# Designing a minibinder for a Bacteroidia thioredoxin

The target is a Bacteroidia thioredoxin, with this sequence: MNQRFLNIIKSSKPVVVDFYADWCGPCKAVLPILKKVKEEVKGVRIVKVDVDRNPIIASHFKVHRIPTLIVFKNGEPIWTHEGAFCLEKLKSVLQETKVEK

The starting binder is: NPPFPSAAEGGVNDVQDLMFAGLPEEARRKLYAAIERFLRRMREEGSPSDEAVQAYEDELEAIIRAAEQ

This is the structural model for those sequences.
């Protein structure tokens, strides 16, 4: 696993990682939702991971279905969601995570 | 040189762009070329051995270290 990726997710601020691929139709609906989260939730980093271009990262986190979101804080996955997801749930997770300092 | 990896242009960043932010253009070109070679081998030959994965990751790290000198 590349150390520079590990450094990205070690942040004390939450990092949302969106696992996707170009062939994945439902994945296309995720990006506008993530842009809205970025606008509405301060202090969050949002990162896209193309599983075809980053198979080692995807394998490490056992990502077998896409879209998959993983929220990291301090290098640890604190929330994982496979498939279509709810914008309001993601915002709730991020807001709770930020309150913990 | 580019800003820290935490910079969010348009709000959502590609992981490889963040991983290699701040490196010189030549180093970035070498990194993307190495990645493309590895991916081509996976498509043609199937899942790589643990040794091949380690060699690939060592190659990327060597390029990065050389660029940071």
């Amino acid at each position: 696993m590349n150390q520079r990726f590990l450094n990205i997710i070690k942040s004390s601020k939450p990092v949302v990682v969106d696992f996707y691929a170009d062939w994945c139709g439902p994945c296309k609906a995720v990006l506008p939702i993530l842009k809205k989260v970025k606008e509405e939730v301060k202090g969050v980093r949002i990162v896209k991971v193309d599983v075809d271009r980053n198979p080692i990262i995807a394998s490490h986190f056992k990502v077998h279905r896409i879209p998959t979101l993983i929220v990291f804080k301090n290098g640890e996955p604190i929330w994982t969601h496979e498939g279509a997801f709810c914008l309001e749930k993601l915002k709730s997770v991020l807001q709770e995570t930020k309150v913990e300092k | 040189n580019p800003p820290f990896p935490s910079a969010a242009e348009g709000g959502v960043n590609d992981v490889q762009d963040l991983m290699f932010a701040g490196l010189p253009e030549e180093a970035r070109r070498k990194l993307y070329a190495a990645i493309e070679r590895f991916l081509r081998r996976m498509r043609e030959e199937g899942s790589p051995s643990d040794e091949a994965v380690q060699a690939y990751e060592d190659e990327l790290e060597a390029i990065i270290r050389a660029a940071e000198q």

All structures and outcomes here are computed predictions, not laboratory measurements.

## Variant 1

Q: How do the binder substitutions V12->W and E57->I affect complex formation?

A: It is predicted to be strongly disfavoured, with no reliable pose. The binder's loop residue V12 sits against target L31, L34, K35, I46 and K48, where tryptophan may be too bulky. Isoleucine also lacks the side chain that lets E57 hydrogen-bond to the backbone of target M1.

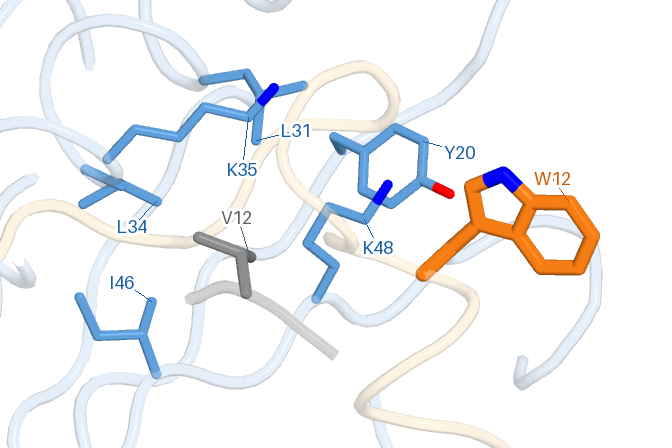
V12->W on the earlier pose near target L31, L34 and I46, with the old side chain gray, the new one orange and target residues blue. In every panel, a dashed line is a polar contact in that particular model; a bond that most other predictions lack is treated as absent in the text.

## Variant 2

Q: Should I worry about V12->D, D14->E and E57->T, or not?

A: Yes, predicted binding worsens greatly, and the placement becomes uncertain. Aspartate puts a charge against target L31, L34 and I46, plausibly a poor match. The other substitutions could also contribute, although binder D14 only grazes the target.

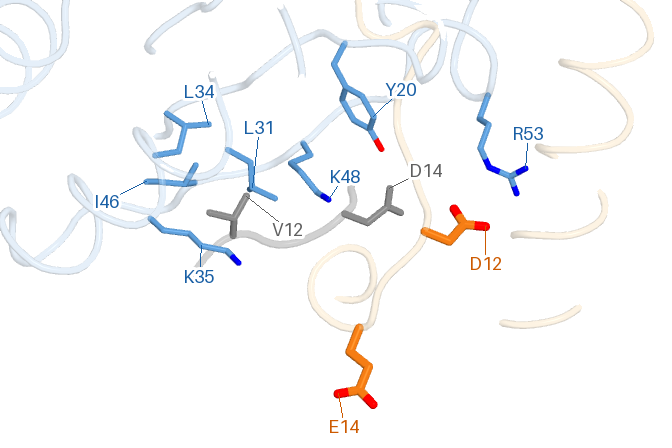
V12->D and D14->E on the earlier pose, with target Y20, L31, I46 and K48.

## Variant 3

Q: What do V12->I, V15->R and L39->A do to recognition?

A: Modelled recognition suffers badly, leaving no dependable pose. Binder V15, in helix 1, rests on target F5, V47 and V49, an unlikely home for a long, charged arginine. Alanine also shortens the side chain lying against target R53 and P55, so the cause is not isolated.

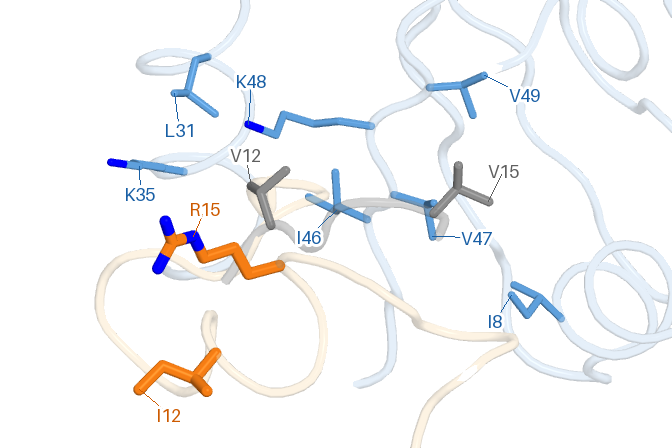
V15->R and V12->I on the earlier pose, with target I46, V47, K48 and V49.

## Variant 4

Q: Say we engineer in M19->D and V53->M. Gain, loss or no real change?

A: A large predicted loss, with no settled pose. Binder M19 covers target N2, R4 and F5, which a short, charged aspartate probably cannot do. Methionine at 53, in helix 3, may also crowd target I56.

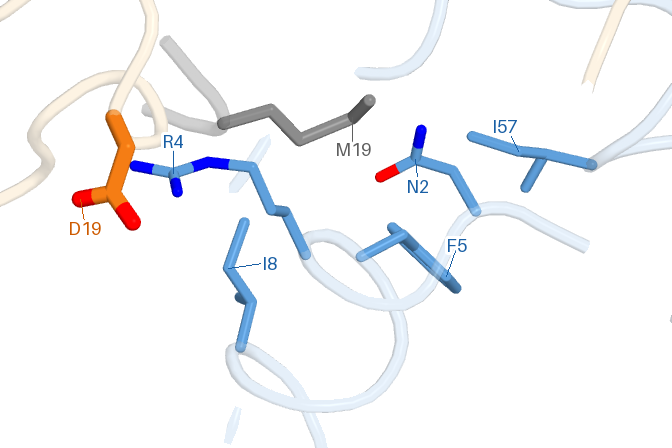
M19->D on the earlier pose, with target N2, R4 and F5.

## Variant 5

Q: Does D14->Q with E57->T bind better or worse than the best design so far?

A: Much worse, by prediction, and without a trustworthy pose. Glutamine removes a negative charge near target K48, and threonine may be too short to reach target M1. Such modest contacts do not readily explain so large a drop.

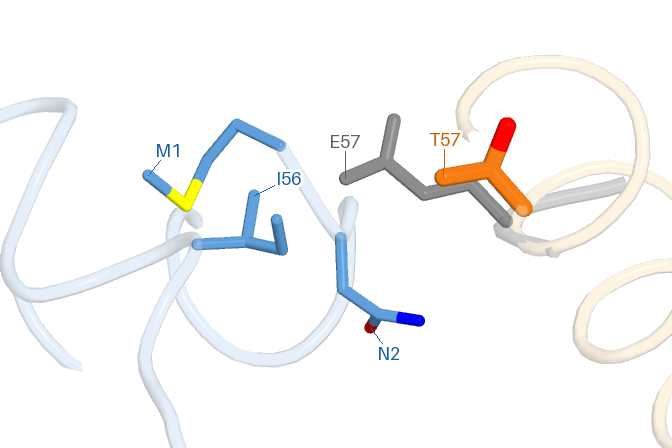
E57->T on the earlier pose, with target M1, N2 and I56.

## Variant 6

Q: Do S6->Y, E36->D and E57->L strengthen binding?

A: No, computed binding is far weaker, and no clear pose emerges. Binder S6 has no lasting target contact. Shortening E36 may break its salt bridge to target R53, while leucine cannot reproduce E57's hydrogen bond. Their separate effects are unknown.

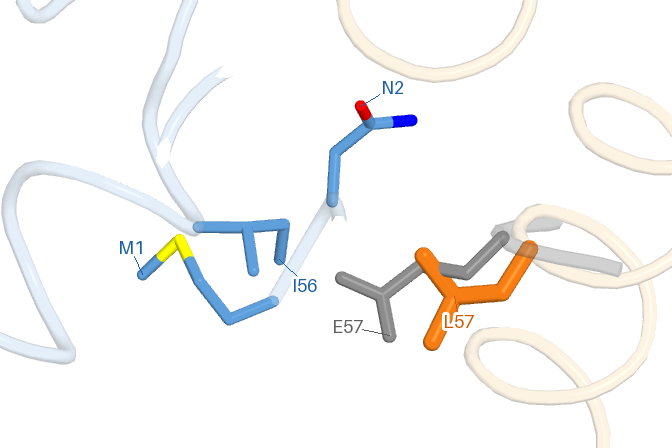
E57->L on the earlier pose, with target M1, N2 and I56.

## Variant 7

Q: How do Y56->E and E57->A affect complex formation?

A: It is predicted to be heavily disfavoured, with the binder's position unresolved. Binder Y56 only brushes target I56, but trading its ring for a charge while trimming its neighbour may unsettle this face of helix 3.

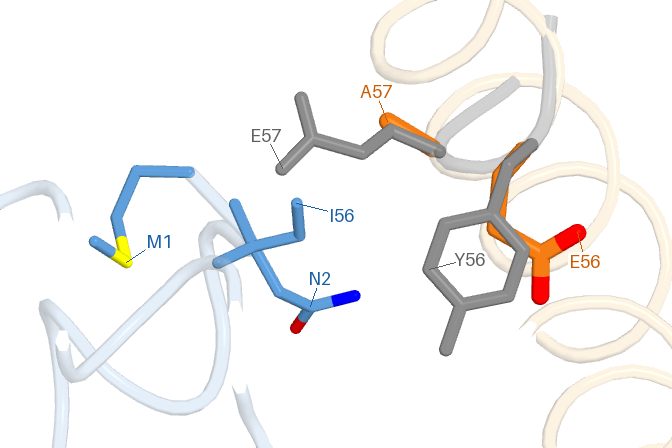
Y56->E and E57->A on the earlier pose, with target M1, N2 and I56.

## Variant 8

Q: Should I worry about E36->D and V53->A, or not?

A: No, they are expected to enhance binding, and this becomes the best design so far. Binder D36 gives up the salt bridge to target R53, while the smaller A53 touches target P55 as well as I56.

Helix 2 may be settling differently: binder I35 now meets target R53, L39 gains D52, and F38 moves from I56 to P55. Binder Q16 loses its hydrogen bond to the target R53 backbone.

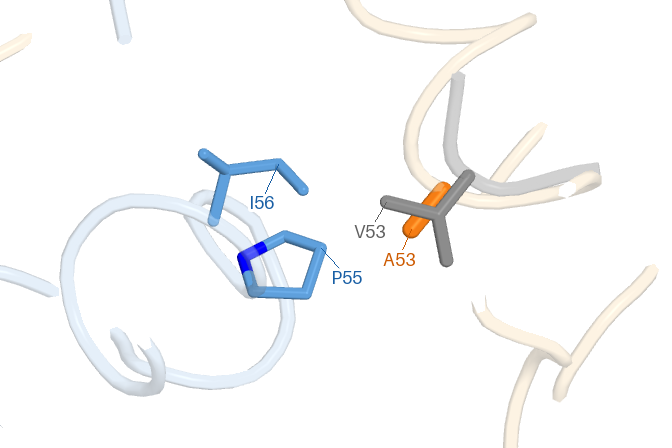
V53->A with the old binder laid onto the new pose, beside target P55 and I56.

## Variant 9

Q: How do E9->V, Q16->N and F38->Y influence recognition?

A: Predicted recognition improves, and all three are carried forward. Binder N16 keeps the hydrogen bond to target N54 with a shorter side chain, and Y38 keeps a ring on target P55. Binder V9 makes no lasting contact, and V12 loses target K35. These contacts leave the gain unexplained.

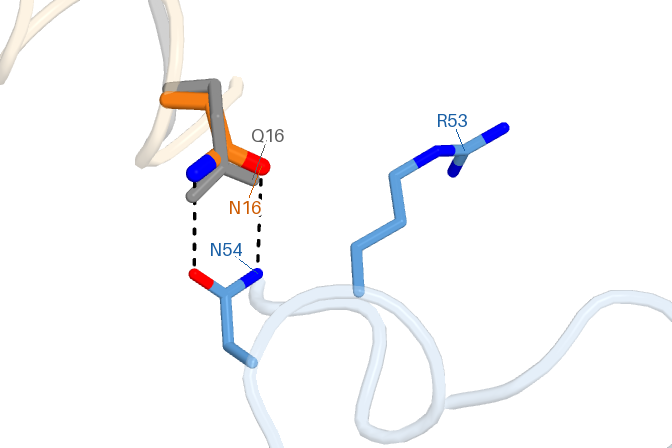
Q16->N, with target R53 and N54.

## Variant 10

Q: Suppose we introduce D14->L and E57->V. Gain, loss or no real change?

A: A steep computed loss, with no convincing pose. Leucine removes the charge near target Y20 and K48. Binder E57 now lies against target I56, where a branched valine may fit poorly, and valine is also less suited to a helix.

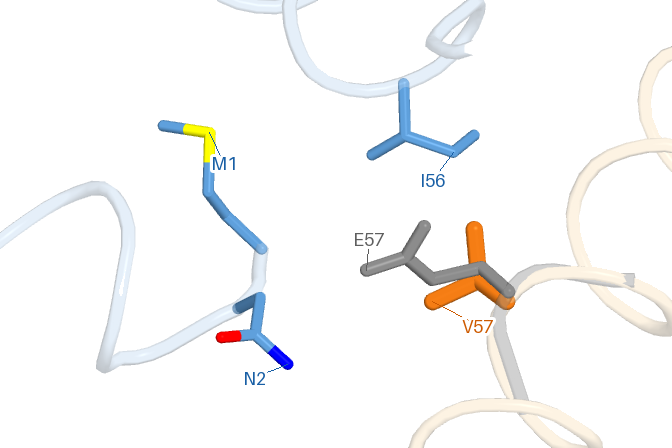
E57->V on the earlier pose, with target M1, N2 and I56.

## Variant 11

Q: Is D14->Y with I35->Y a better or worse binder than the best design so far?

A: Far worse, in the prediction. Yet binder Y14 makes fuller contact with target Y20 and K48, and Y35 still lies against target R53. The contacts do not account for the drop, and more contact need not mean a better design.

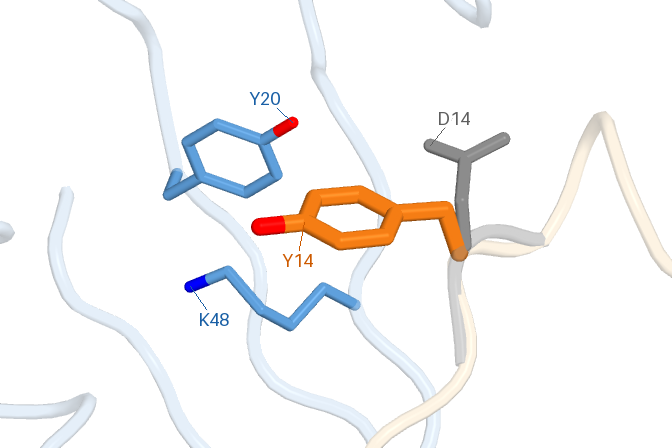
D14->Y, with target Y20 and K48.

## Variant 12

Q: Do N13->P and E57->A strengthen binding?

A: Yes, modelled binding strengthens, making this the best design so far. Proline has no backbone NH, and binder position 13 loses its hydrogen bond to target I46 while keeping the one to K48. Binder G11 gains a backbone hydrogen bond to target K38, V12 trades target L34 for V47, and A57 still touches target I56.

Proline may stiffen the loop usefully, but neither substitution can take sole credit. E57->A also appeared in variant 7, so its partners and background seem to matter.

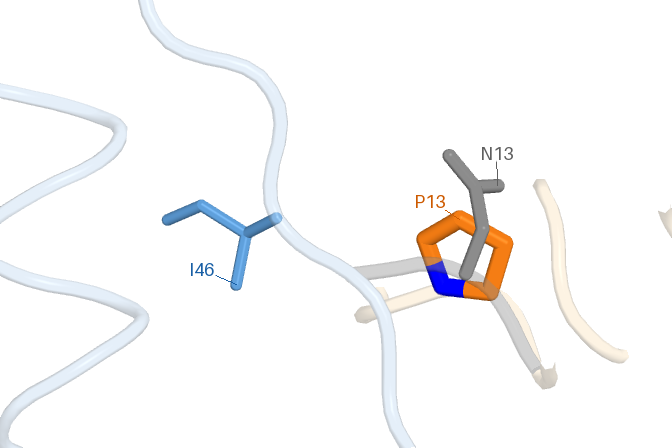
N13->P, with target I46.

## Variant 13

Q: How do G10->L, L18->I and L39->M affect complex formation?

A: It is predicted to be essentially unaffected, so none is kept. Binder L10 merely skims target L31 and K35, I18 adds target R45 to I8 and V47, and M39 stays on target D52 and R53. Similar hydrophobic side chains seem to serve at 18 and 39.

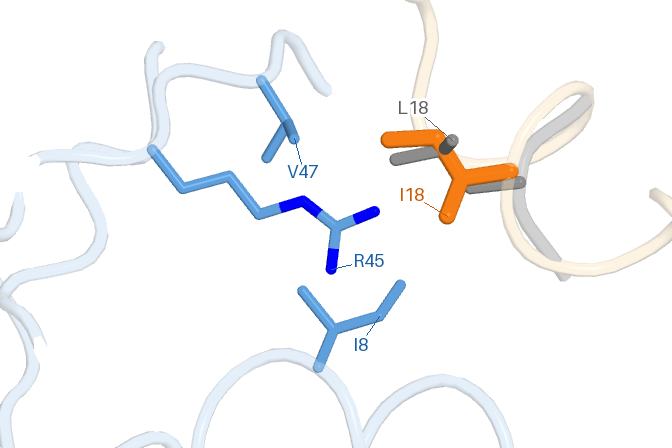
L18->I, with target I8, R45 and V47.

## Variant 14

Q: Should I worry about P13->T and Y38->W, or not?

A: No, expected binding stays about level, and neither is adopted. Binder T13 restores the backbone hydrogen bond to target I46, while W38 stays on target P55 and hydrogen-bonds to the D52 backbone. Binder V12 regains target L34, but V12 and L18 leave target V47, and G11 releases target K38. Gains and losses may cancel.

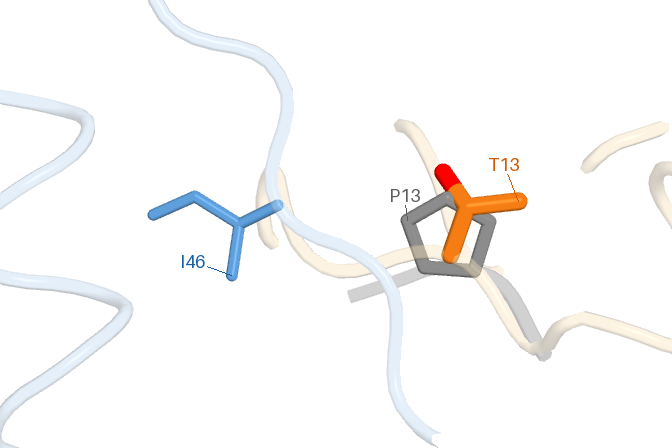
P13->T, with target I46.

## Variant 15

Q: What happens to recognition with Y38->P and A57->I?

A: Computed recognition suffers severely. Binder P38 loses target P55 and probably distorts helix 2, while I57 remains on target I56. Binder D36 gains a salt bridge to target R53, but M19 loses target N2, and A21 and L23 lose target R4.

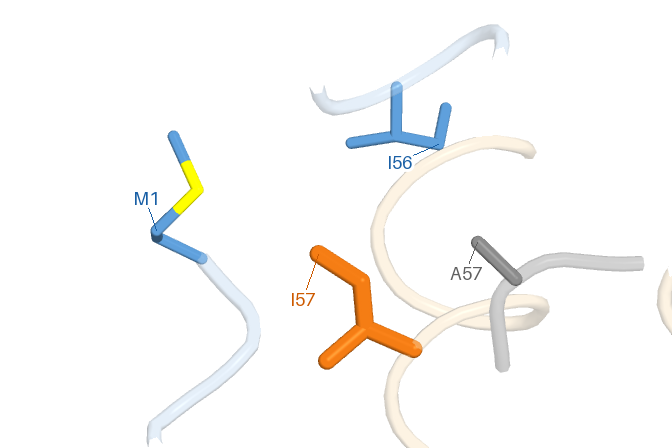
A57->I, with target M1 and I56.

## Variant 16

Q: Say we make L23->K and I64->V. Gain, loss or no real change?

A: A major predicted loss. The binder's loop residue L23 rests on target R4, whereas K23 does not, perhaps because like charges repel. Binder V64 loses a faint contact with target N2 and R4. Binder M19 also loses target N2 and its hydrogen bond to R4, and L18 leaves target I8, although D14 gains a hydrogen bond to target Y20.

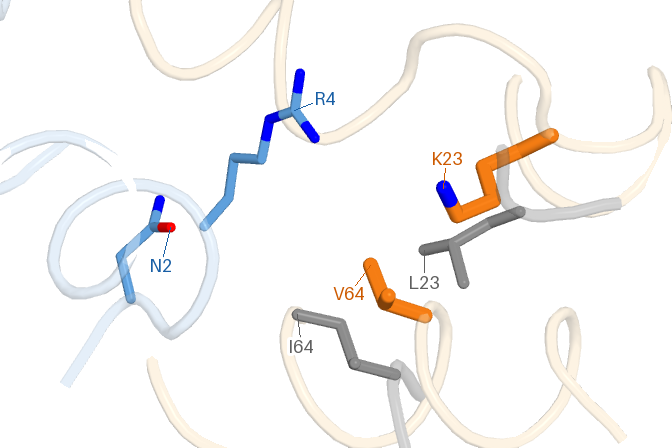
L23->K and I64->V, with target N2 and R4.

## Variant 17

Q: Does V15->P with E68->L bind better or worse than the best design so far?

A: Predicted binding drops sharply, with no credible pose. Proline may disrupt the backbone hydrogen bonding between binder position 15 and target K48. Leucine cannot form binder E68's salt bridge to target R4, so either substitution could be responsible.

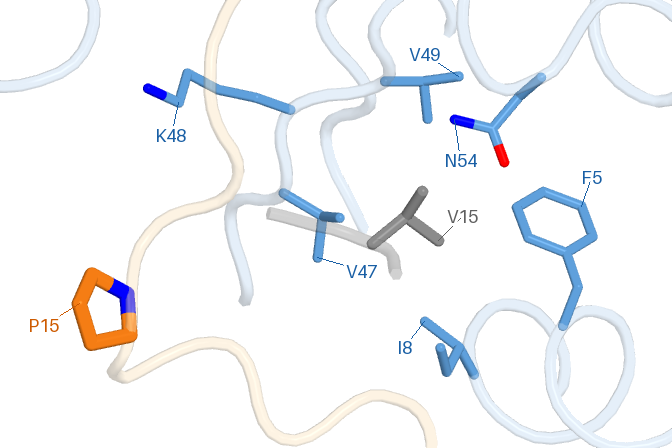
V15->P on the earlier pose, with target F5, V47, K48 and V49.

## The final design

The best overall is variant 12, carrying E9->V, N13->P, Q16->N, E36->D, F38->Y, V53->A and E57->A. It has a confidently modelled interface and is predicted to bind far better than the start.

Its sequence is: NPPFPSAAVGGVPDVNDLMFAGLPEEARRKLYAAIDRYLRRMREEGSPSDEAAQAYADELEAIIRAAEQ

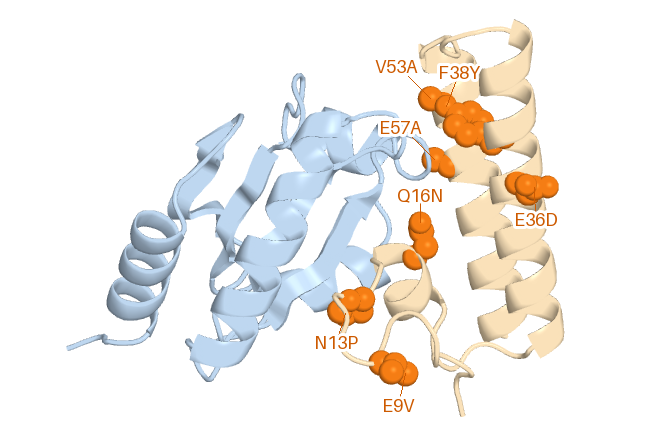
The whole final complex, with the target pale blue, the binder pale orange and side chains that differ from the start as orange spheres.

## What this target wants

The predictions favour a binder whose backbone at 13 and 15 pairs with target K48, with valines at 12 and 15 covering the hydrophobic surface around that strand. They also favour keeping binder D14, which finally forms a salt bridge with target R53.

Near the target's N-terminus, the favoured binder has hydrophobic side chains at 18, 19 and 23, and an acidic E68 for target R4. Along target D52 to I56, it offers an amide at 16, hydrophobic residues at 35, 39 and 42, aromatic rings at 38 and 56, and small alanines at 53 and 57.

The predictions disfavour replacing binder V12, D14 or V15, putting charges at 19, 23 or 56, and placing proline at 38. Because every substitution came with others, these preferences remain inferences.